A histidine following a pair of cysteines, the signature of a c-type heme attachment motif, marks this site on a cytochrome P460 domain-containing protein from Steroidobacter. Its helix lies beside strands bearing both hydrophobic and charged side chains, and the binder is an 82-residue miniprotein. All structures and effects described here come from prediction, and real binding may differ.

Target: MLLGQSASSEGTPAAAAPTTDRVGFPKDYRTRFKVLGVIVKEQALRVSTVYGNEQAATVTSRDHLPFPEGSIILVEFSDALRDANNQVVRDANGALQRGEVDHIDVMKRGKGFGETYGENRSGEWEFTGYRLDGSYTTPPEKSAQCAACHRTAGPENDFVFRMRAAPARM

Starting design: QIIRDEDISEEIFLHVLSLAERGRVVEIVRDDDGRRYVIVRFNGDTVVIPLDEFMRYFGDHFDVRIEDDRVRISIDPENSPV

The predicted pose of the binder on its target:
């Protein structure tokens, strides 16, 4: 129990989510999938590597949407690589490099997927998170926040943030 | 109370999502030793998260940027999960 949330768990049932894992651990994703992008989080000292399977990789612009059924997109979250003196290692361009993988977050598009999320539904995507040994960081029954977040990407982007136009600056 | 990233509840996450949807900022405060924390208020509760834990955990999901004594939280295609 979080001490600052003395009543937060009372009267708040678990958010609706799938009870089975229809995403599946993406075996050998580093060799089977294409790298779609790399995001360096300089202030957090982490590197996110985006992969997509062959279906997902066919979508390279907004006019190719929606993603084909069977599309898998994942993000590999890695700490920045460090040397023996615990100092970050940068490439020739000064960018942080991938170190140890912390976990992967995976989303898969399937016919009828997402129906259990209710108001949090983000189209026909379902979500999981795994450690590299296949254990869950986010099992399907705890994935409602993934769907809720992706819902904000909008149906015009098939709920995928990297397809979104940059918002106007305020 | 100080909350670490392994203690972040679904409810806290969904609240931060609502802040990110609107590009809101949250305040950074310092303790007597100069350690920095983020204050998140929702449902009448106040949640205090170490700044480095906040940046690590929510930076995986949102664009989180330290701006002086605030953290701006937004959803940016280049800095968000797919």
């Amino acid at each position: 129990m979080l001490l600052g949330q003395s009543a937060s768990s009372e009267g708040t049932p678990a958010a609706a989510a799938p009870t089975t894992d229809r995403v599946g651990f993406p075996k050998d994703y580093r060799t089977r999938f294409k790298v779609l992008g790399v995001i360096v989080k300089e202030q957090a000292l982490r590197v996110s590597t985006v992969y997509g399977n062959e279906q997902a990789a066919t979508v390279t612009s907004r006019d190719h949407l929606p993603f084909p059924e069977g599309s898998i997109i994942l993000v590999e979250f890695s700490d920045a690589l460090r040397d023996a003196n615990n100092q970050v290692v940068r490439d020739a361009n000064g960018a942080l490099q991938r170190g140890e993988v912390d976990h992967i977050d995976v989303m898969k598009r399937g016919k009828g997927f997402g129906e259990t999320y209710g108001e949090n539904r983000s189209g026909e995507w379902e979500f999981t998170g795994y450690r590299l040994d296949g254990s869950y960081t986010t099992p399907p029954e705890k994935s409602a926040q993934c769907a809720a977040c992706h819902r904000t990407a909008g149906p015009e982007n098939d709920f995928v943030f990297r397809m979104r136009a940059a918002p106007a600056r305020m | 109370q100080i909350i670490r990233d392994e203690d972040i509840s679904e409810e806290i996450f969904l609240h931060v999502l609502s802040l990110a949807e609107r590009g809101r900022v949250v305040e950074i405060v310092r303790d007597d030793d100069g350690r920095r924390y983020v204050i998140v208020r929702f449902n009448g509760d106040t949640v205090v998260i170490p700044l480095d834990e906040f940046m690590r955990y929510f930076g995986d999901h949102f664009d989180v940027r330290i701006e002086d004594d605030r953290v701006r939280i937004s959803i940016d295609p280049e800095n968000s999960p797919v």

At the start, the binder's first helix lies along target Q145, A148, C149 and T152. On its second helix, R56 forms salt bridges with target D79 and D102, and D60 forms one with target R46. Its tail ends in V82, which rests on target I73, V75 and M107. Each design is compared with the template, the best design so far, and all substitutions are in the binder.

I12->L is predicted to be neutral. Neither isomer keeps a steady contact with the target from this first-helix position, so the template retains I12.

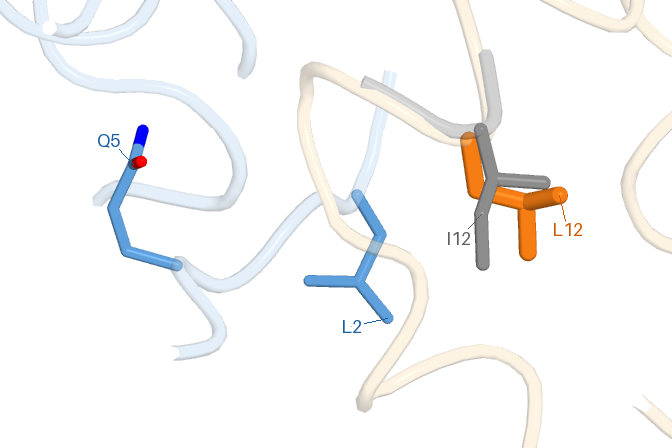
I12->L near target L2 and Q5, with the old side chain gray, the new one orange and target residues blue. Each close-up shows one of several predicted models, with close polar atoms joined by dashes; the text counts only contacts that most of the models share.

G59->S + R65->Q gives a predicted gain and becomes the template. On the second helix, G59 offered target K41 only a backbone hydrogen bond. S59 packs against that lysine, and the backbone of binder F62 now hydrogen bonds to it. Strand position 65 only grazes target Q43 with either side chain. The closer fit around K41 may explain the gain, although neither substitution is tested alone.

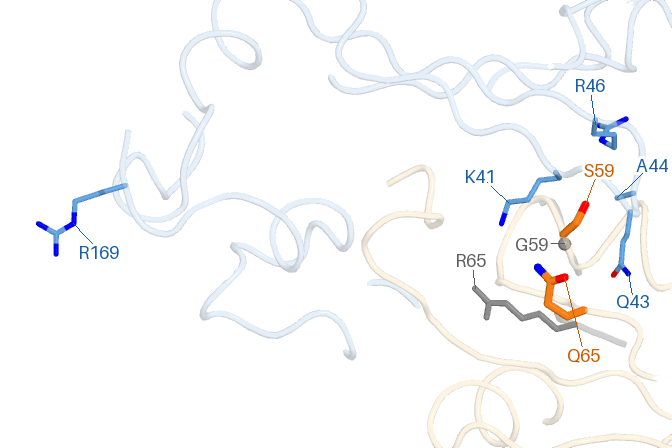
G59->S + R65->Q with target K41, Q43, A44, R46 and R169.

For S80->M, the predicted effect is positive. In the tail, serine merely brushes target I39, F161 and R162, whereas methionine settles against F161. A longer, flexible, nonpolar side chain plausibly covers that ring better than a small polar one. M80 is carried forward.

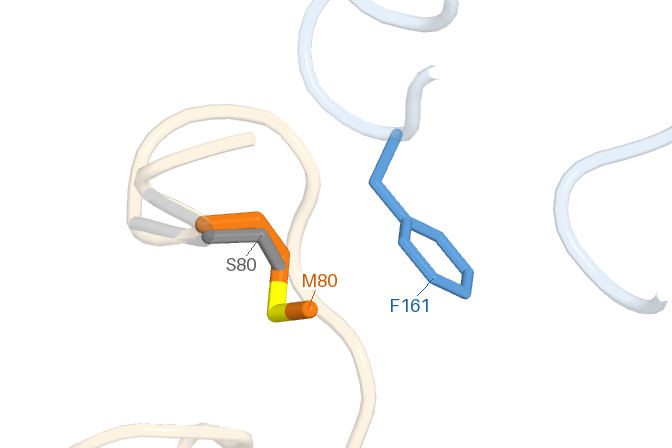
S80->M beside target F161.

R41->E makes a better predicted binder and joins the template. Neither residue at this strand position has a steady target contact, and elsewhere binder F13 loses its packing on target C149, as does binder P77 on target R164. The contacts do not explain the gain. A more negative binder might suit the site's lysines and arginines, but that is conjecture.

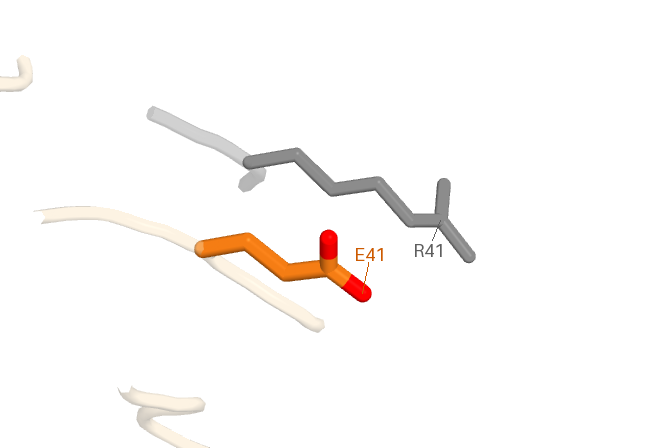
R41->E, with no target residue close enough to be drawn.

E10->Q + L14->F + E21->K is predicted to be beneficial, and all three first-helix substitutions are kept. Q10 preserves the hydrogen bond to the backbone of target A15 and adds one to the backbone of K142, while giving up packing on Q145. Unlike a charged glutamate, its amide can donate hydrogen bonds. Where L14 rested on target Q145 alone, F14 spreads across A15, N120, A144, Q145 and A148, a patch whose small alanines probably leave room for a ring. K21 has less contact with target T152 than E21 did, but binder I75 now packs there, and binder V82 loses target M107. Credit belongs to the set as a whole.

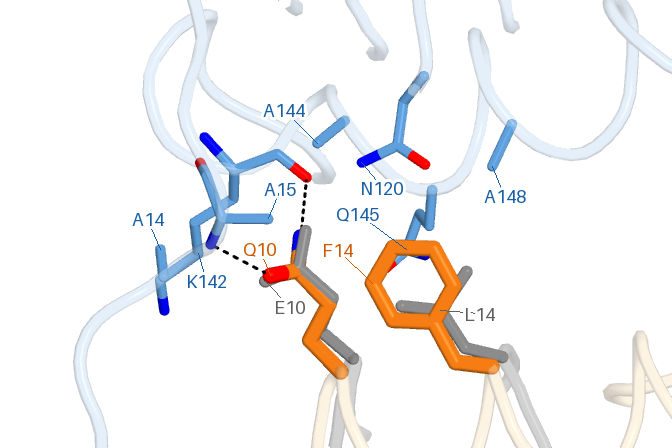
E10->Q and L14->F with target A14, A15, N120, K142, A144, Q145 and A148.

V64->Y + D76->R + P77->Y brings a large predicted loss and is discarded. In the template, strand residue V64 grazes target Q43, loop residue D76 has no steady contact, and P77 lightly touches target F161 and R162. The new design cannot be placed on the target with confidence, so there are no new contacts to interpret. Added bulk, a freer loop or positive charge near the target's arginines could each contribute.

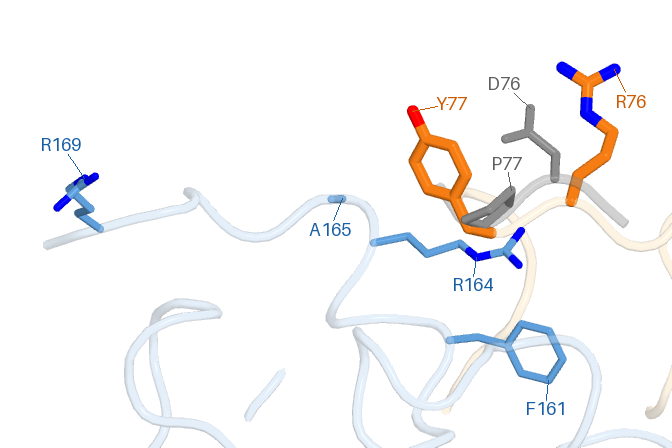
P77->Y and D76->R with target F161, R164, A165 and R169.

With M55->F, the predicted effect is negative, and methionine stays. M55, on the second helix, only skims target Q43 and A44. Phenylalanine packs on both, but neighbouring binder R56 loses its packing on target R46. The rigid ring may win its contact at the expense of the helix's fit.

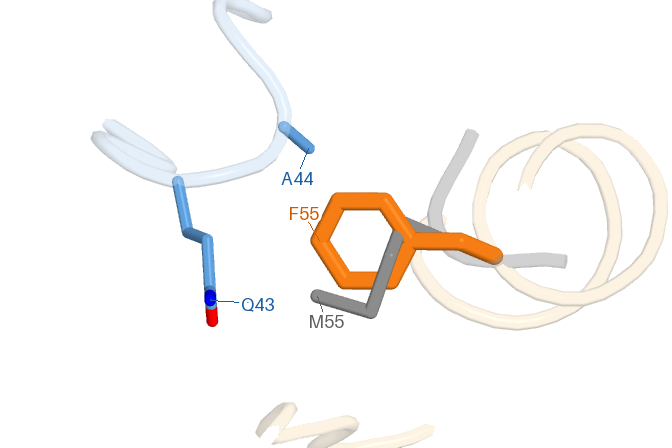
M55->F beside target Q43 and A44.

F14->W + P77->G yields a poorer predicted binder and is not adopted. Tryptophan keeps target A144, Q145 and A148 but loses A15 and N120, and the whole binder shifts. The backbones of G77 and binder I75 now hydrogen bond to target R164, while binder K21 and M55 pack on target T152 and A44, respectively. However, binder Q10 loses its hydrogen bond to target A15, and binder E78 its bond to target R162. Either an oversized ring or a loop loosened by glycine could be responsible.

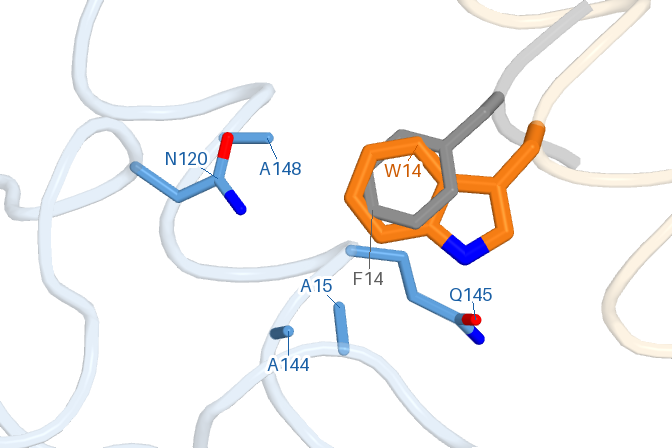
F14->W with target A15, N120, A144, Q145 and A148.

K21->E leaves predicted binding essentially unchanged, so K21 remains. The restored glutamate packs on target T152, while binder I75 loses that contact. Since either charge is tolerated here, the earlier gain from the three first-helix substitutions probably comes from Q10, F14 or both.

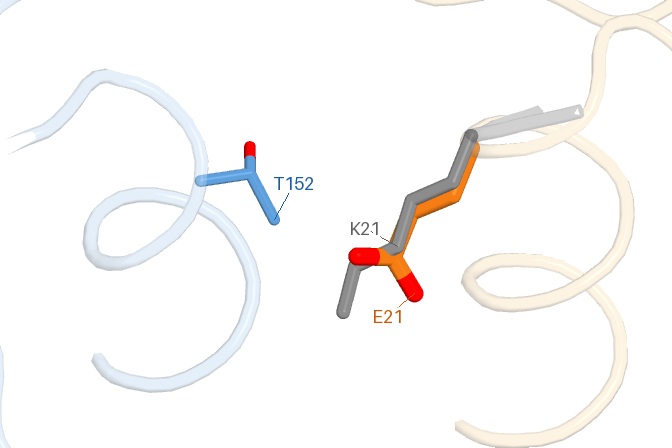
K21->E beside target T152.

The predicted effect of Q65->R + D76->N + N79->S is neutral, and the template stands. Position 65 still only grazes target Q43, and position 76 still has no steady contact. N79 lightly touches target I39, K41 and R169, whereas S79 forms a backbone hydrogen bond to K41, and binder V82 regains target M107. These additions bring no net benefit. The apparent tolerance of R65 hints that S59 mattered more in the earlier pair, although the accompanying substitutions could mask a cost.

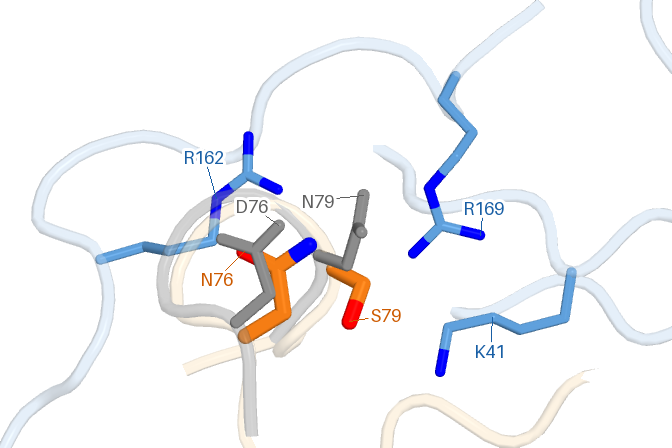
N79->S and D76->N with target K41, R162 and R169.

D60->L + E78->Y is predicted to be strongly deleterious and is dropped. D60 pairs with target R46 and packs on F77. Leucine touches R46, F77 and H103 but cannot form the salt bridge. In the tail, Y78 rests on target A165 in place of the backbone hydrogen bond to R162. Binder S59 and F62 both lose their hydrogen bonds to target K41, and binder F14 loses target N120. New packing of binder F62 on target C149 and binder P77 on target R164 does not compensate. Removing the charge partner of R46 is a likely cause, though the tyrosine may share the blame.

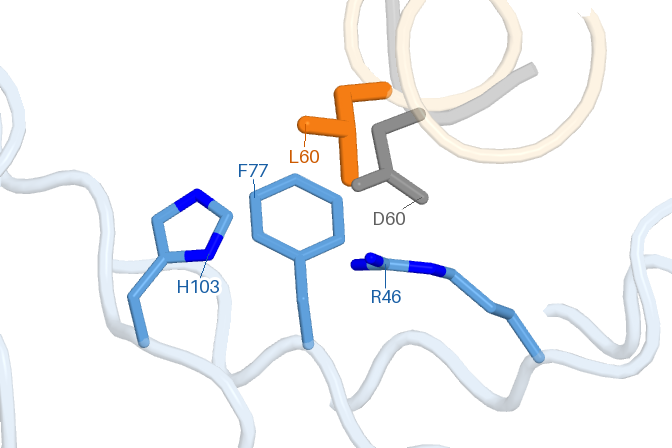
D60->L with target R46, F77 and H103.

M80->F results in a predicted loss, so M80 is retained. The ring keeps target F161 and also reaches C149, and binder K21 packs on target T152, but binder F62 loses its hydrogen bond to target K41. With both serine and phenylalanine faring worse than methionine, this spot appears to need nonpolar reach combined with a slim, adaptable shape.

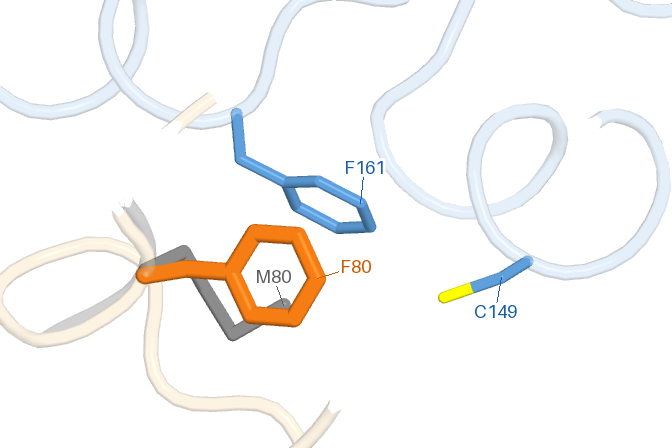
M80->F with target C149 and F161.

E78->A is predicted to make little difference, and the template keeps E78. The hydrogen bond to target R162 comes from the binder's backbone, so alanine preserves it. The glutamate side chain looks dispensable, which points to L60 or the bulk of Y78 as the trouble in D60->L + E78->Y.

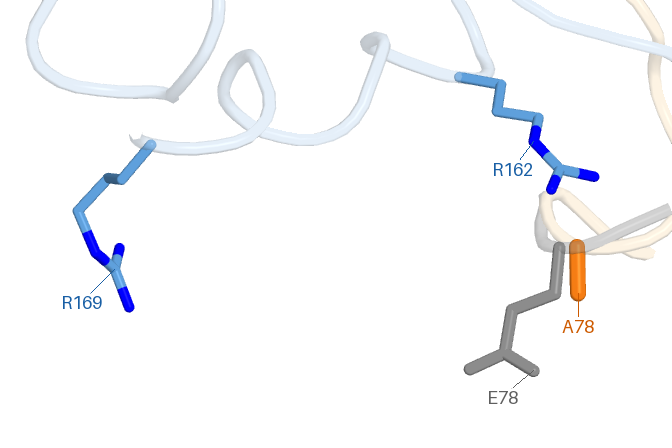
E78->A near target R162 and R169.

S59->Y + V82->I is a much poorer predicted binder and is set aside. Y59 keeps serine's hydrogen bond and packing with target K41 and extends onto Q43 and A44. I82 keeps valine's packing on target V50, I73, V75 and H150 and its backbone hydrogen bond with F161, and adds M107. Meanwhile, binder F14 loses target N120, binder R56 its packing on target R46, and binder F62 its bond to target K41. As with M55->F, a ring against Q43 and A44 coincides with a disturbed R56. That casts suspicion on tyrosine, but crowding by isoleucine cannot be excluded.

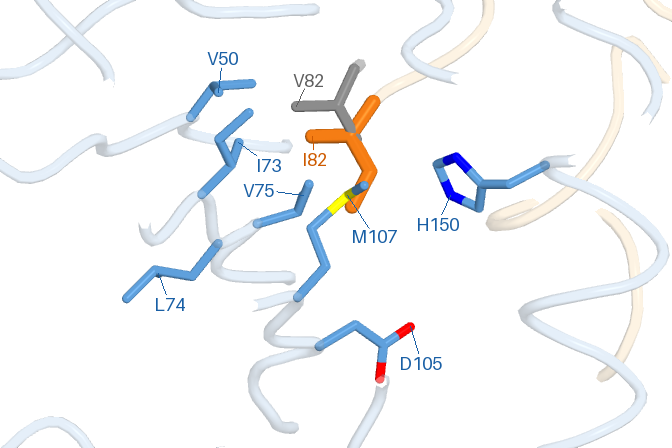
V82->I with target V50, I73, L74, V75, D105, M107 and H150.

F13->I produces no clear predicted gain or loss, and F13 stays. Both side chains pack on target Q145 from the first helix, so an aromatic ring seems unnecessary. Binder Q10 trades its hydrogen bond to target K142 for one to Q145, binder H61 packs on target F77, and the backbone of binder M80 bonds to target R164, all without net advantage.

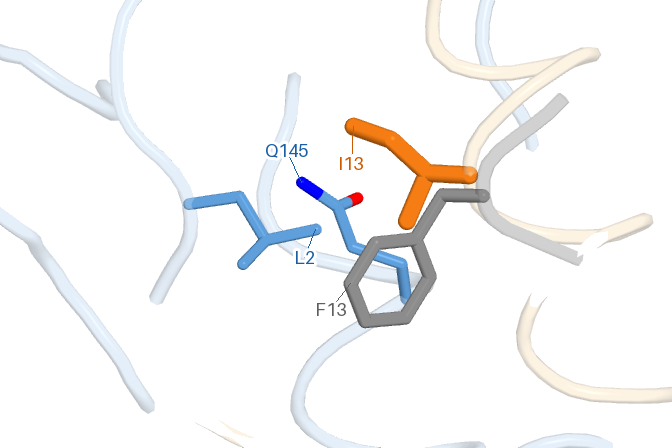
F13->I with target L2 and Q145.

The best design overall carries E10->Q + L14->F + E21->K + R41->E + G59->S + R65->Q + S80->M. It is a far better predicted binder than the starting design, and its interface is modelled with confidence.

Final design: QIIRDEDISQEIFFHVLSLAKRGRVVEIVRDDDGRRYVIVEFNGDTVVIPLDEFMRYFSDHFDVQIEDDRVRISIDPENMPV

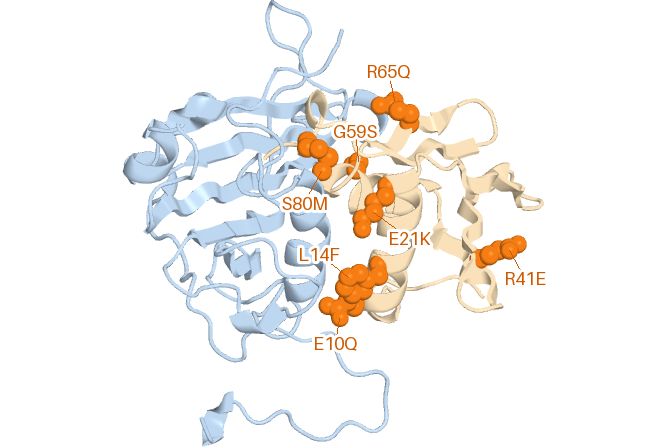
The final complex, with the target pale blue, the binder pale orange and the side chains that differ from the start as orange spheres.

For this target, the predictions favor a binder that engages three patches. Along the target helix from A144 to C149, they favor phenylalanine at binder position 14 together with a hydrogen-bonding glutamine at 10, flanked by nonpolar residues at 13 and 17. At the charged patch, the best design retains R56 against target D79 and D102 and D60 against target R46, with a small serine at 59 and the backbone of F62 holding target K41. In the tail, flexible M80 covers target F161, and V82 sits among target V50, I73, V75 and H150, though valine's advantage over isoleucine is unresolved. Away from the interface, glutamate is favored over arginine at binder position 41, while positions 12, 13, 21 and 78 tolerate the single substitutions tried.

The predictions disfavor phenylalanine at binder positions 55 and 80. Less certainly, because these come only in combinations, they argue against tryptophan at 14, tyrosine at 59, and replacing D60 or P77. Larger side chains often touch more of this target yet give poorer predicted binding, so added bulk is best avoided where it disturbs the contacts with target K41 and R46.